# Side-chain replacements in a minibinder against an RTX toxin-activating lysine-acyltransferase

The target is an RTX toxin-activating lysine-acyltransferase from Pseudomonadota.

Target sequence: MTSGQTAGKGSADVGVDASTFGSALGQAVWLMTMDKRYRDLPIREIERIVATPIFLRQFKIYSKGKSPVAFLSWAQVTDAVKAKVEVGTPLELKDWRSGETVVVVDCVSPFNSREVFMEKFLKTAADTSEGATQRGGARSAD

Starting binder sequence: NASQAELFAWALRNKGRFSRRLGSSPRLRRLFDRLLRRNGIDPSAARRPDEIMAAYFQMSLDDKRRFRRAFLQ

A model of the two together, with the target as the first chain:
């Protein structure tokens, strides 16, 4: 049992709550309907592409104002799993946390080049990885 | 028999208890791992609470029901 504090900050130990899951799922699916790479996929693919990273808290939703503009998922992987991602082989659940290399798994970006958000994410992930040694300390960032 | 929607709501409502019960009950953990394997999921991928939730969500409806029954006993 992880006896975490209850107040002040959500607990990663208990996973994502239903409201957060539903909101993130809805936004991701909405974006998929507008993205040629994703709109014609079978609905069962939503589990693999969207639900799994949301449960793992390995996703990002980029917004402009109140409107989502991109959904991105990432994994921390070995070189072997990175190769799977590069050729489009679907990941198994174990792949998502198989290693230390951060990779973008999917990026749903109907309004902008996916590279815009992938580069933005990887830059942020590098900063977050460096800041991980300060989990107890807050760092203000613009 | 619980529906997919009922199992989803139940699992999220009990997400904190999943990890705790699996850690304190070897019998329940063995059942969970057996069900994972039956669904093609490596049990080593489902150790942290968020991983356990992701893995449970990927089980077939019947296996979700079977685990819930055991969990409630």
């Amino acid at each position: 049992m992880t006896s975490g504090q209850t107040a002040g900050k959500g607990s990663a130990d208990v996973g994502v709550d239903a409201s957060t899951f539903g909101s993130a799922l809805g936004q991701a699916v909405w974006l998929m309907t507008m993205d040629k790479r994703y709109r014609d996929l079978p609905i069962r693919e939503i589990e693999r592409i969207v639900a799994t990273p949301i449960f793992l808290r390995q996703f990002k939703i980029y917004s402009k104002g109140k409107s989502p503009v991109a959904f991105l998922s990432w994994a921390q992987v070995t070189d072997a799993v990175k190769a799977k991602v590069e050729v489009g082989t679907p990941l198994e659940l174990k792949d998502w946390r198989s290693g230390e290399t951060v990779v973008v798994v999917d990026c749903v970006s109907p309004f902008n080049s996916r590279e815009v958000f992938m580069e933005k994410f990887l830059k942020t992930a590098a900063d977050t990885s460096e800041g991980a040694t300060q989990r107890g300390g807050a760092r203000s960032a613009d | 028999n619980a529906s997919q929607a009922e199992l989803f709501a139940w699992a999220l409502r009990n997400k904190g208890r999943f990890s705790r019960r699996l850690g304190s009950s070897p019998r329940l953990r063995r059942l969970f791992d057996r069900l994972l394997r039956r669904n093609g999921i490596d049990p080593s991928a489902a150790r942290r609470p968020d991983e356990i939730m992701a893995a449970y969500f990927q089980m077939s409806l019947d296996d979700k029901r079977r685990f819930r029954r055991a969990f409630l006993q």

Every structure and outcome here reflects a computational prediction of the interface, and none is a laboratory measurement.

## Helix 3 and the preceding loop

The first candidate, E51K, is a far poorer predicted binder than the starting design. The binder's Glu51 rests against target Arg97 and forms a salt bridge with it, whereas the lysine variant cannot be placed reliably. Turning an attractive charge pair into a repulsive one is the likely cause.

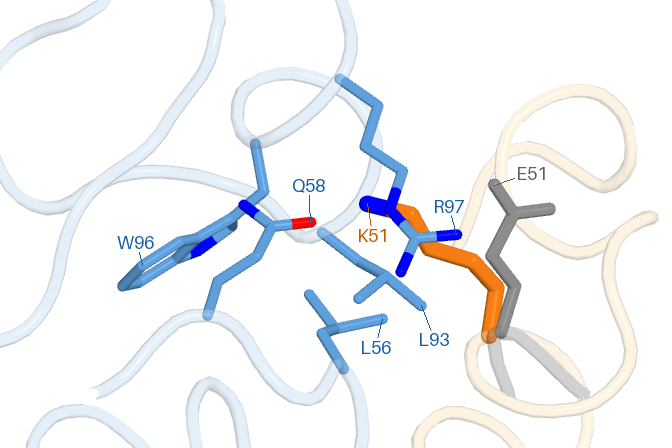
E51K overlaid on the earlier pose near target Leu56 and Arg97, with the old side chain gray, the new one orange and target residues blue. In every panel, a dashed line is a polar contact in that particular model; only those that persist from model to model count as bonds in the text.

Q58Y also gives a poorer predicted binder. The binder's Gln58 hydrogen-bonds to target Thr52, and with tyrosine the binding arrangement becomes uncertain. A rigid ring may suit this site less well than a flexible polar chain.

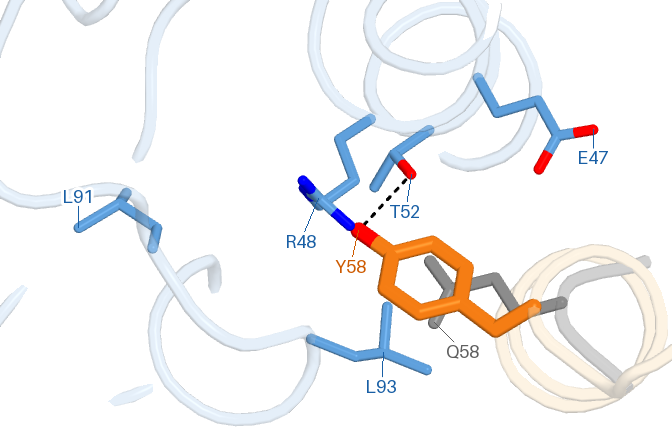
Q58Y beside target Glu47, Arg48 and Thr52.

In the loop, D42E makes a poorer predicted binder. Both aspartate and glutamate only graze target Lys94, and the charge is unchanged, so the contacts do not explain the decline.

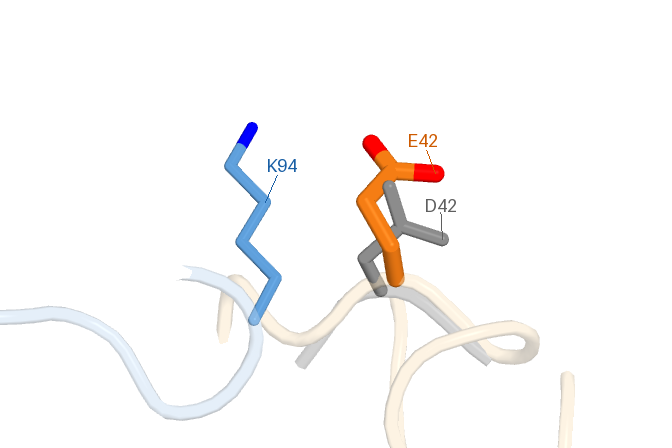
D42E with target Lys94.

## Helices 1 and 3 and the loop

The F8K candidate is a poorer predicted binder than the start. The binder's Phe8, on helix 1, lies against target Phe21, while the variant has no dependable placement. A charged amine is probably a poor substitute for a ring on this nonpolar surface.

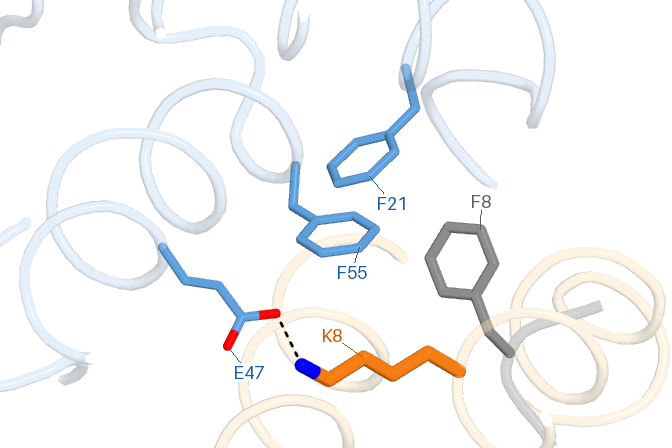
F8K near target Phe21, Glu47 and Phe55.

K15Q/Q58R yields a better predicted binder and becomes the parent sequence. The binder's Lys15 touches target Val14 and hydrogen-bonds to the backbone of Gly15 and Val16; Gln15 keeps the Val16 bond and rests against Gly15. The binder's Arg58 retains the bond to target Thr52 and also reaches Glu47, an acidic neighbor suited to a long, positive side chain. Neither replacement is tested alone, so the gain belongs to the pair.

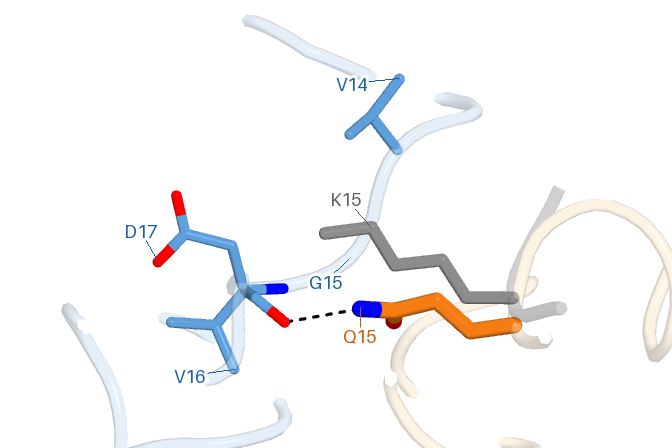
K15Q along target Val14, Gly15, Val16 and Asp17.

Against this parent sequence, Q15Y/A45E is a far poorer predicted binder. The replacements affect the binder's Gln15, bonded to the target's Val16 backbone, and its Ala45, nestled against target Leu93 and Lys94. Either larger side chain could crowd its site, but the modelled complex is too uncertain to show new contacts.

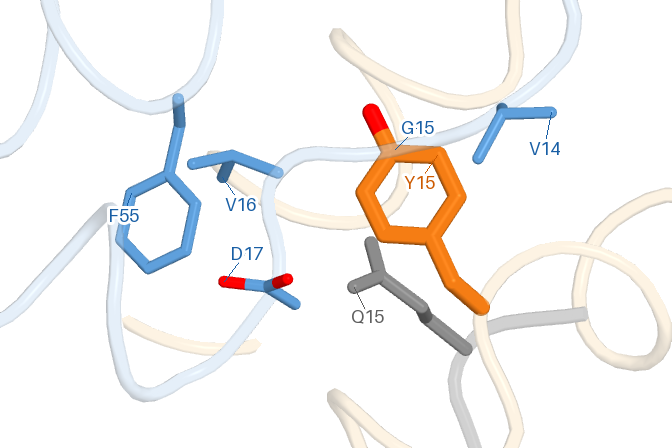
Q15Y near target Gly15, Val16 and Phe55.

A far poorer predicted binder also results from E51D/R58M, which has no trustworthy pose. The shorter aspartate may struggle to reach target Arg97, and methionine lacks the polar group with which arginine bonds to target Thr52. Their effects cannot be separated.

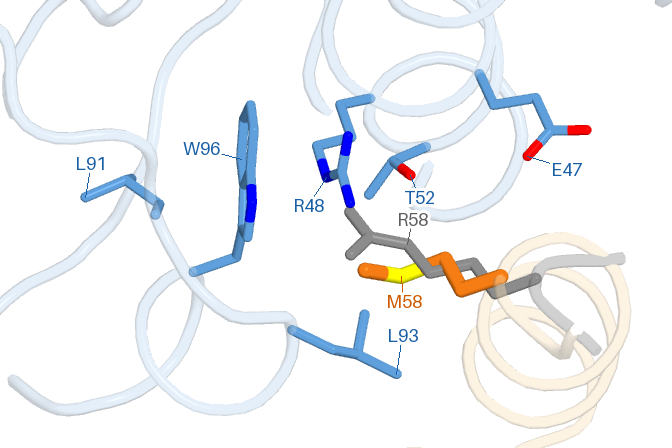
R58M with target Glu47, Thr52 and Leu93.

## Binder positions 57 and 58

R58N alone is a poorer predicted binder. Asparagine still hydrogen-bonds to target Thr52 but no longer touches Glu47, and the binder's Ala54 loses contact with target Phe55. The Thr52 bond thus appears to be only part of what arginine supplies.

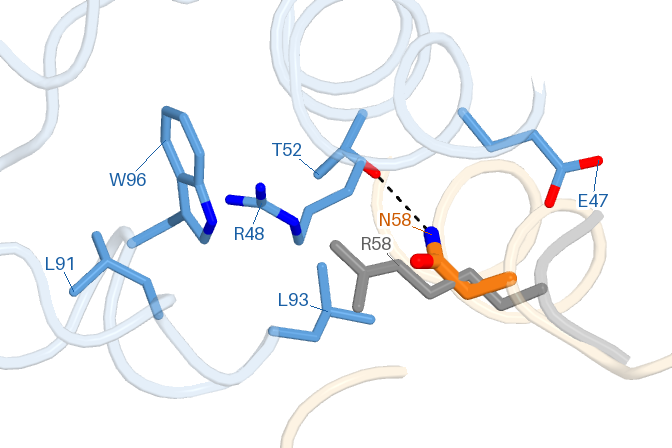
R58N beside target Glu47, Arg48 and Thr52.

F57V/R58Q is a comparable predicted binder, and the parent sequence is retained. Glutamine keeps the bond to target Thr52 and gives up Glu47, but the binder's Val57 now touches Glu47 as well as target Phe55. The binder's Phe8 also gains contact with Phe55. These additions may offset the loss of arginine.

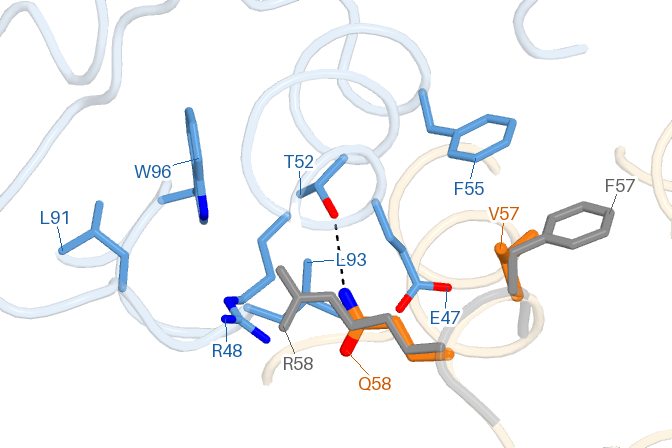
F57V/R58Q among target Glu47, Thr52 and Phe55.

With F57L, the design is a poorer predicted binder. Leucine meets target Phe55, as phenylalanine does; elsewhere, the binder's Leu12 gains Phe55 and its Ala54 loses target Leu56. Leucine may give up a favorable ring-to-ring fit without the compensation seen in the valine candidate, although the contacts do not settle this.

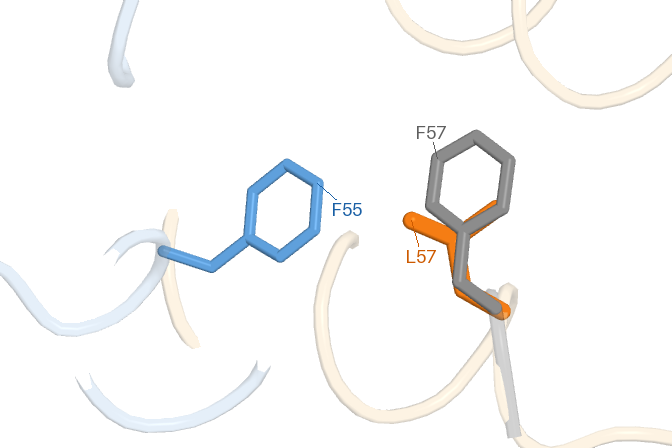
F57L against target Phe55.

## Helix 1 and the amino terminus

L12F produces a better predicted binder and is carried forward. The binder's Leu12 touches only target Ala18, whereas Phe12 spreads across Asp17, Ala18, Phe21 and Phe55. The broad ring plausibly fills space beside the two target aromatics and buries more nonpolar surface. The gain comes even though the binder's Ala54 again loses target Leu56.

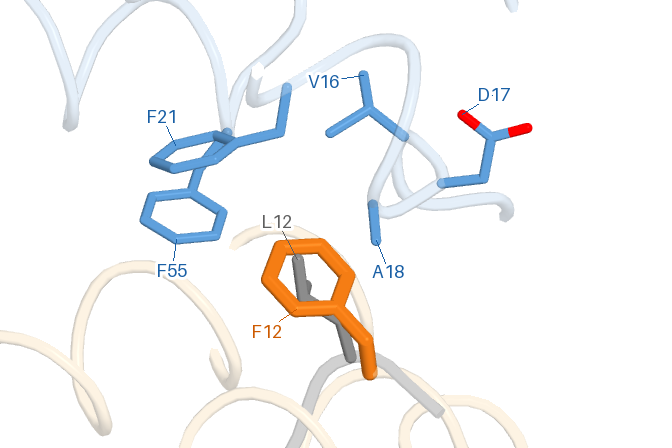
L12F among target Asp17, Ala18, Phe21 and Phe55.

As a predicted binder, S3T is about equal to the parent sequence, and it is not adopted. Neither serine nor threonine makes lasting contact with the target. The binder's Pro49 loses its contact with target Asp13 at no evident cost.

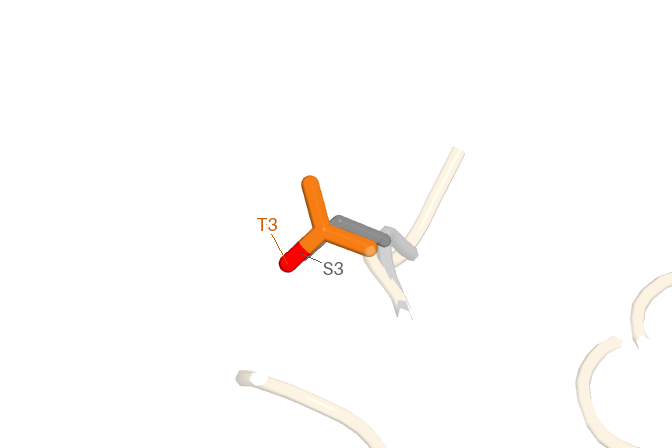
S3T, with no target residue close enough to be drawn.

## The loop and helix 3

The D42Q/P49K candidate is a poorer predicted binder. In the current parent sequence, Asp42 forms a salt bridge with target Lys94, and neutral glutamine keeps the contact without the charge pairing. Lysine at binder position 49 preserves proline's contact with target Asp13 and adds hydrogen bonds involving backbone atoms. The lost salt bridge may outweigh these, or proline may help shape the start of helix 3.

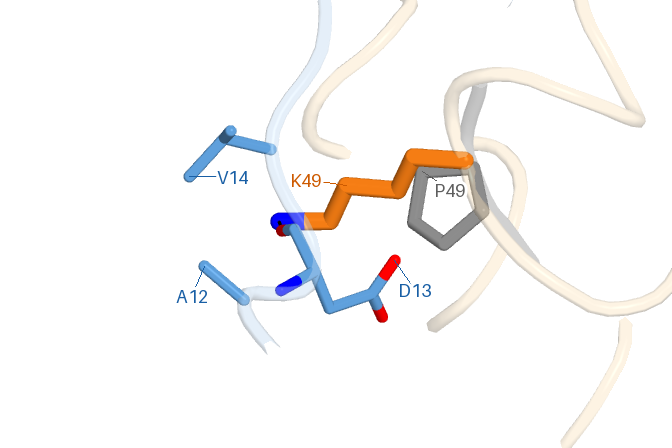
P49K near target Ala12, Asp13 and Val14.

R58Y likewise makes a poorer predicted binder. Tyrosine maintains the hydrogen bond to target Thr52 but loses Glu47. This echoes asparagine and supports the inference that contact with Glu47 is useful.

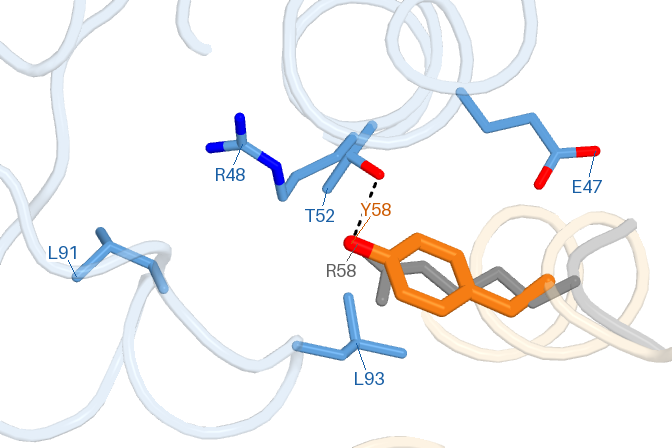
R58Y with target Glu47, Arg48 and Thr52.

## Helix 1 and the patch around target Leu93

F18I is a better predicted binder and becomes the parent sequence. Neither phenylalanine nor isoleucine at this binder position engages the target consistently, so the contacts offer no explanation. An effect on the binder's own fold is possible.

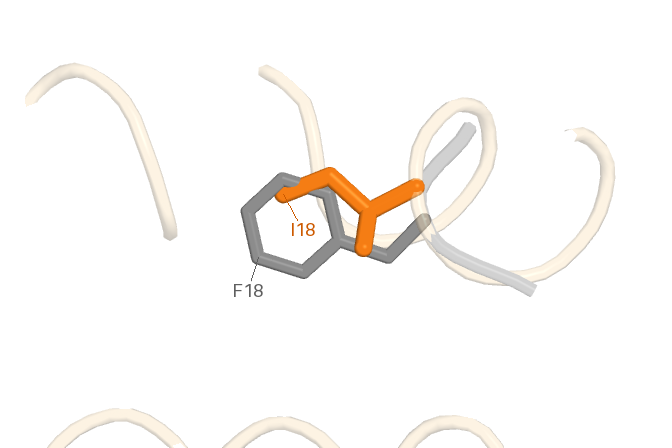
F18I, with no target residue near enough to show.

Introducing Q15H gives a poorer predicted binder. Histidine stays against target Gly15 but lacks glutamine's hydrogen bond to the Val16 backbone, and the binder's Arg48 loses a salt bridge with target Asp13. Although polar, the ring probably cannot place a bonding group where the flexible amide does.

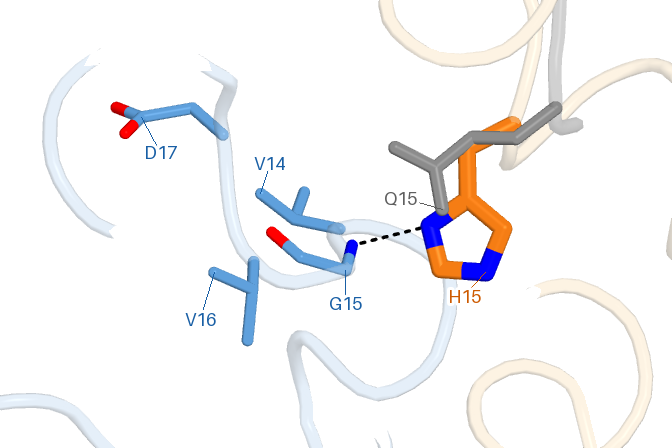
Q15H along target Val14, Gly15, Val16 and Asp17.

A45Q/A55T is a far poorer predicted binder. The binder's Ala45 touches target Leu93 and Lys94, but glutamine keeps only Lys94, while threonine at position 55 settles against Leu93, which alanine there only brushes. The binder's Asp42 loses its contact and salt bridge with Lys94, and its Glu51 loses target Leu56. Added bulk at either position may push these neighbors out of place.

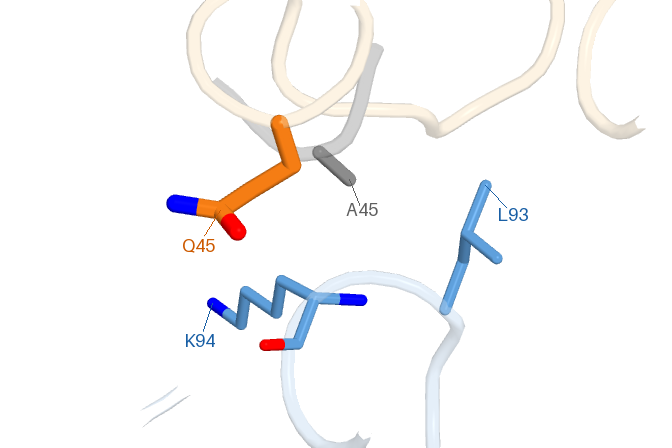
A45Q beside target Leu93 and Lys94.

On its own, Q15Y yields a far poorer predicted binder. As with histidine, contact with target Gly15 survives, while the Val16 hydrogen bond and the bridge from binder Arg48 to target Asp13 disappear. A new contact between binder Arg58 and target Leu93 does not make up for this. Tyrosine could therefore account for the earlier Q15Y/A45E result, which leaves the effect of A45E unknown.

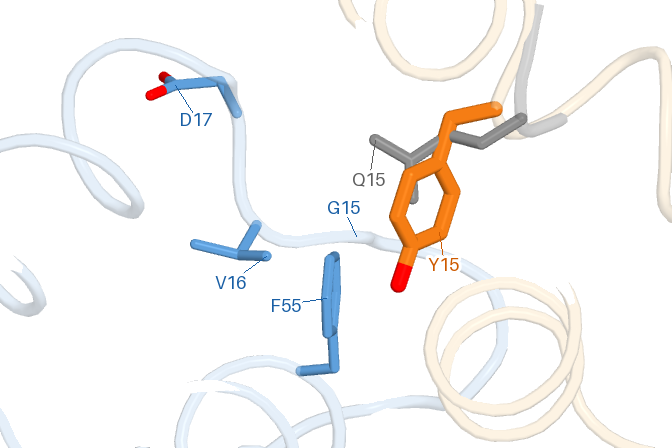
Q15Y with target Gly15, Val16, Asp17 and Phe55.

## The complete interface

The best design carries L12F/K15Q/F18I/Q58R. It is a far better predicted binder than the start, and its interface is modelled with confidence.

Final binder sequence: NASQAELFAWAFRNQGRISRRLGSSPRLRRLFDRLLRRNGIDPSAARRPDEIMAAYFRMSLDDKRRFRRAFLQ

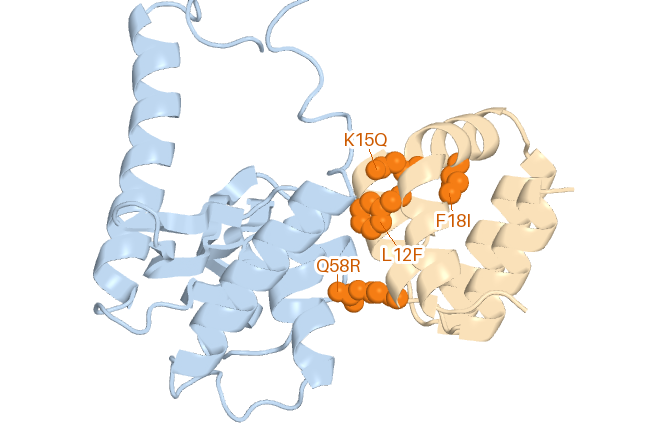
The final complex, with the target pale blue, the binder pale orange and the side chains that differ from the start as orange spheres.

The predictions favor a nonpolar center over target Phe21 and Phe55, formed by the binder's Phe8, Phe12, Met53, Ala54 and Phe57. Phenylalanine is preferred to lysine at position 8 and to leucine at positions 12 and 57; Met53 and Ala54 are untested. Away from the interface, isoleucine is favored over phenylalanine at binder position 18.

Around this center, the predictions favor flexible polar side chains of suitable reach: binder Gln15 for the target's Val16 backbone, and binder Arg58 for target Thr52 and Glu47. Acidic binder residues meet the target's basic ones, with Asp42 paired to Lys94, Asp50 to Arg57 and Arg97, and Glu51 to Arg97.

The computed outcomes argue against a positive charge at binder position 51, rings at 15, asparagine or tyrosine at 58, and glutamate at 42. They also disfavor enlarging the alanines at 45 and 55 together, which suggests that the surface around target Leu93 suits small side chains.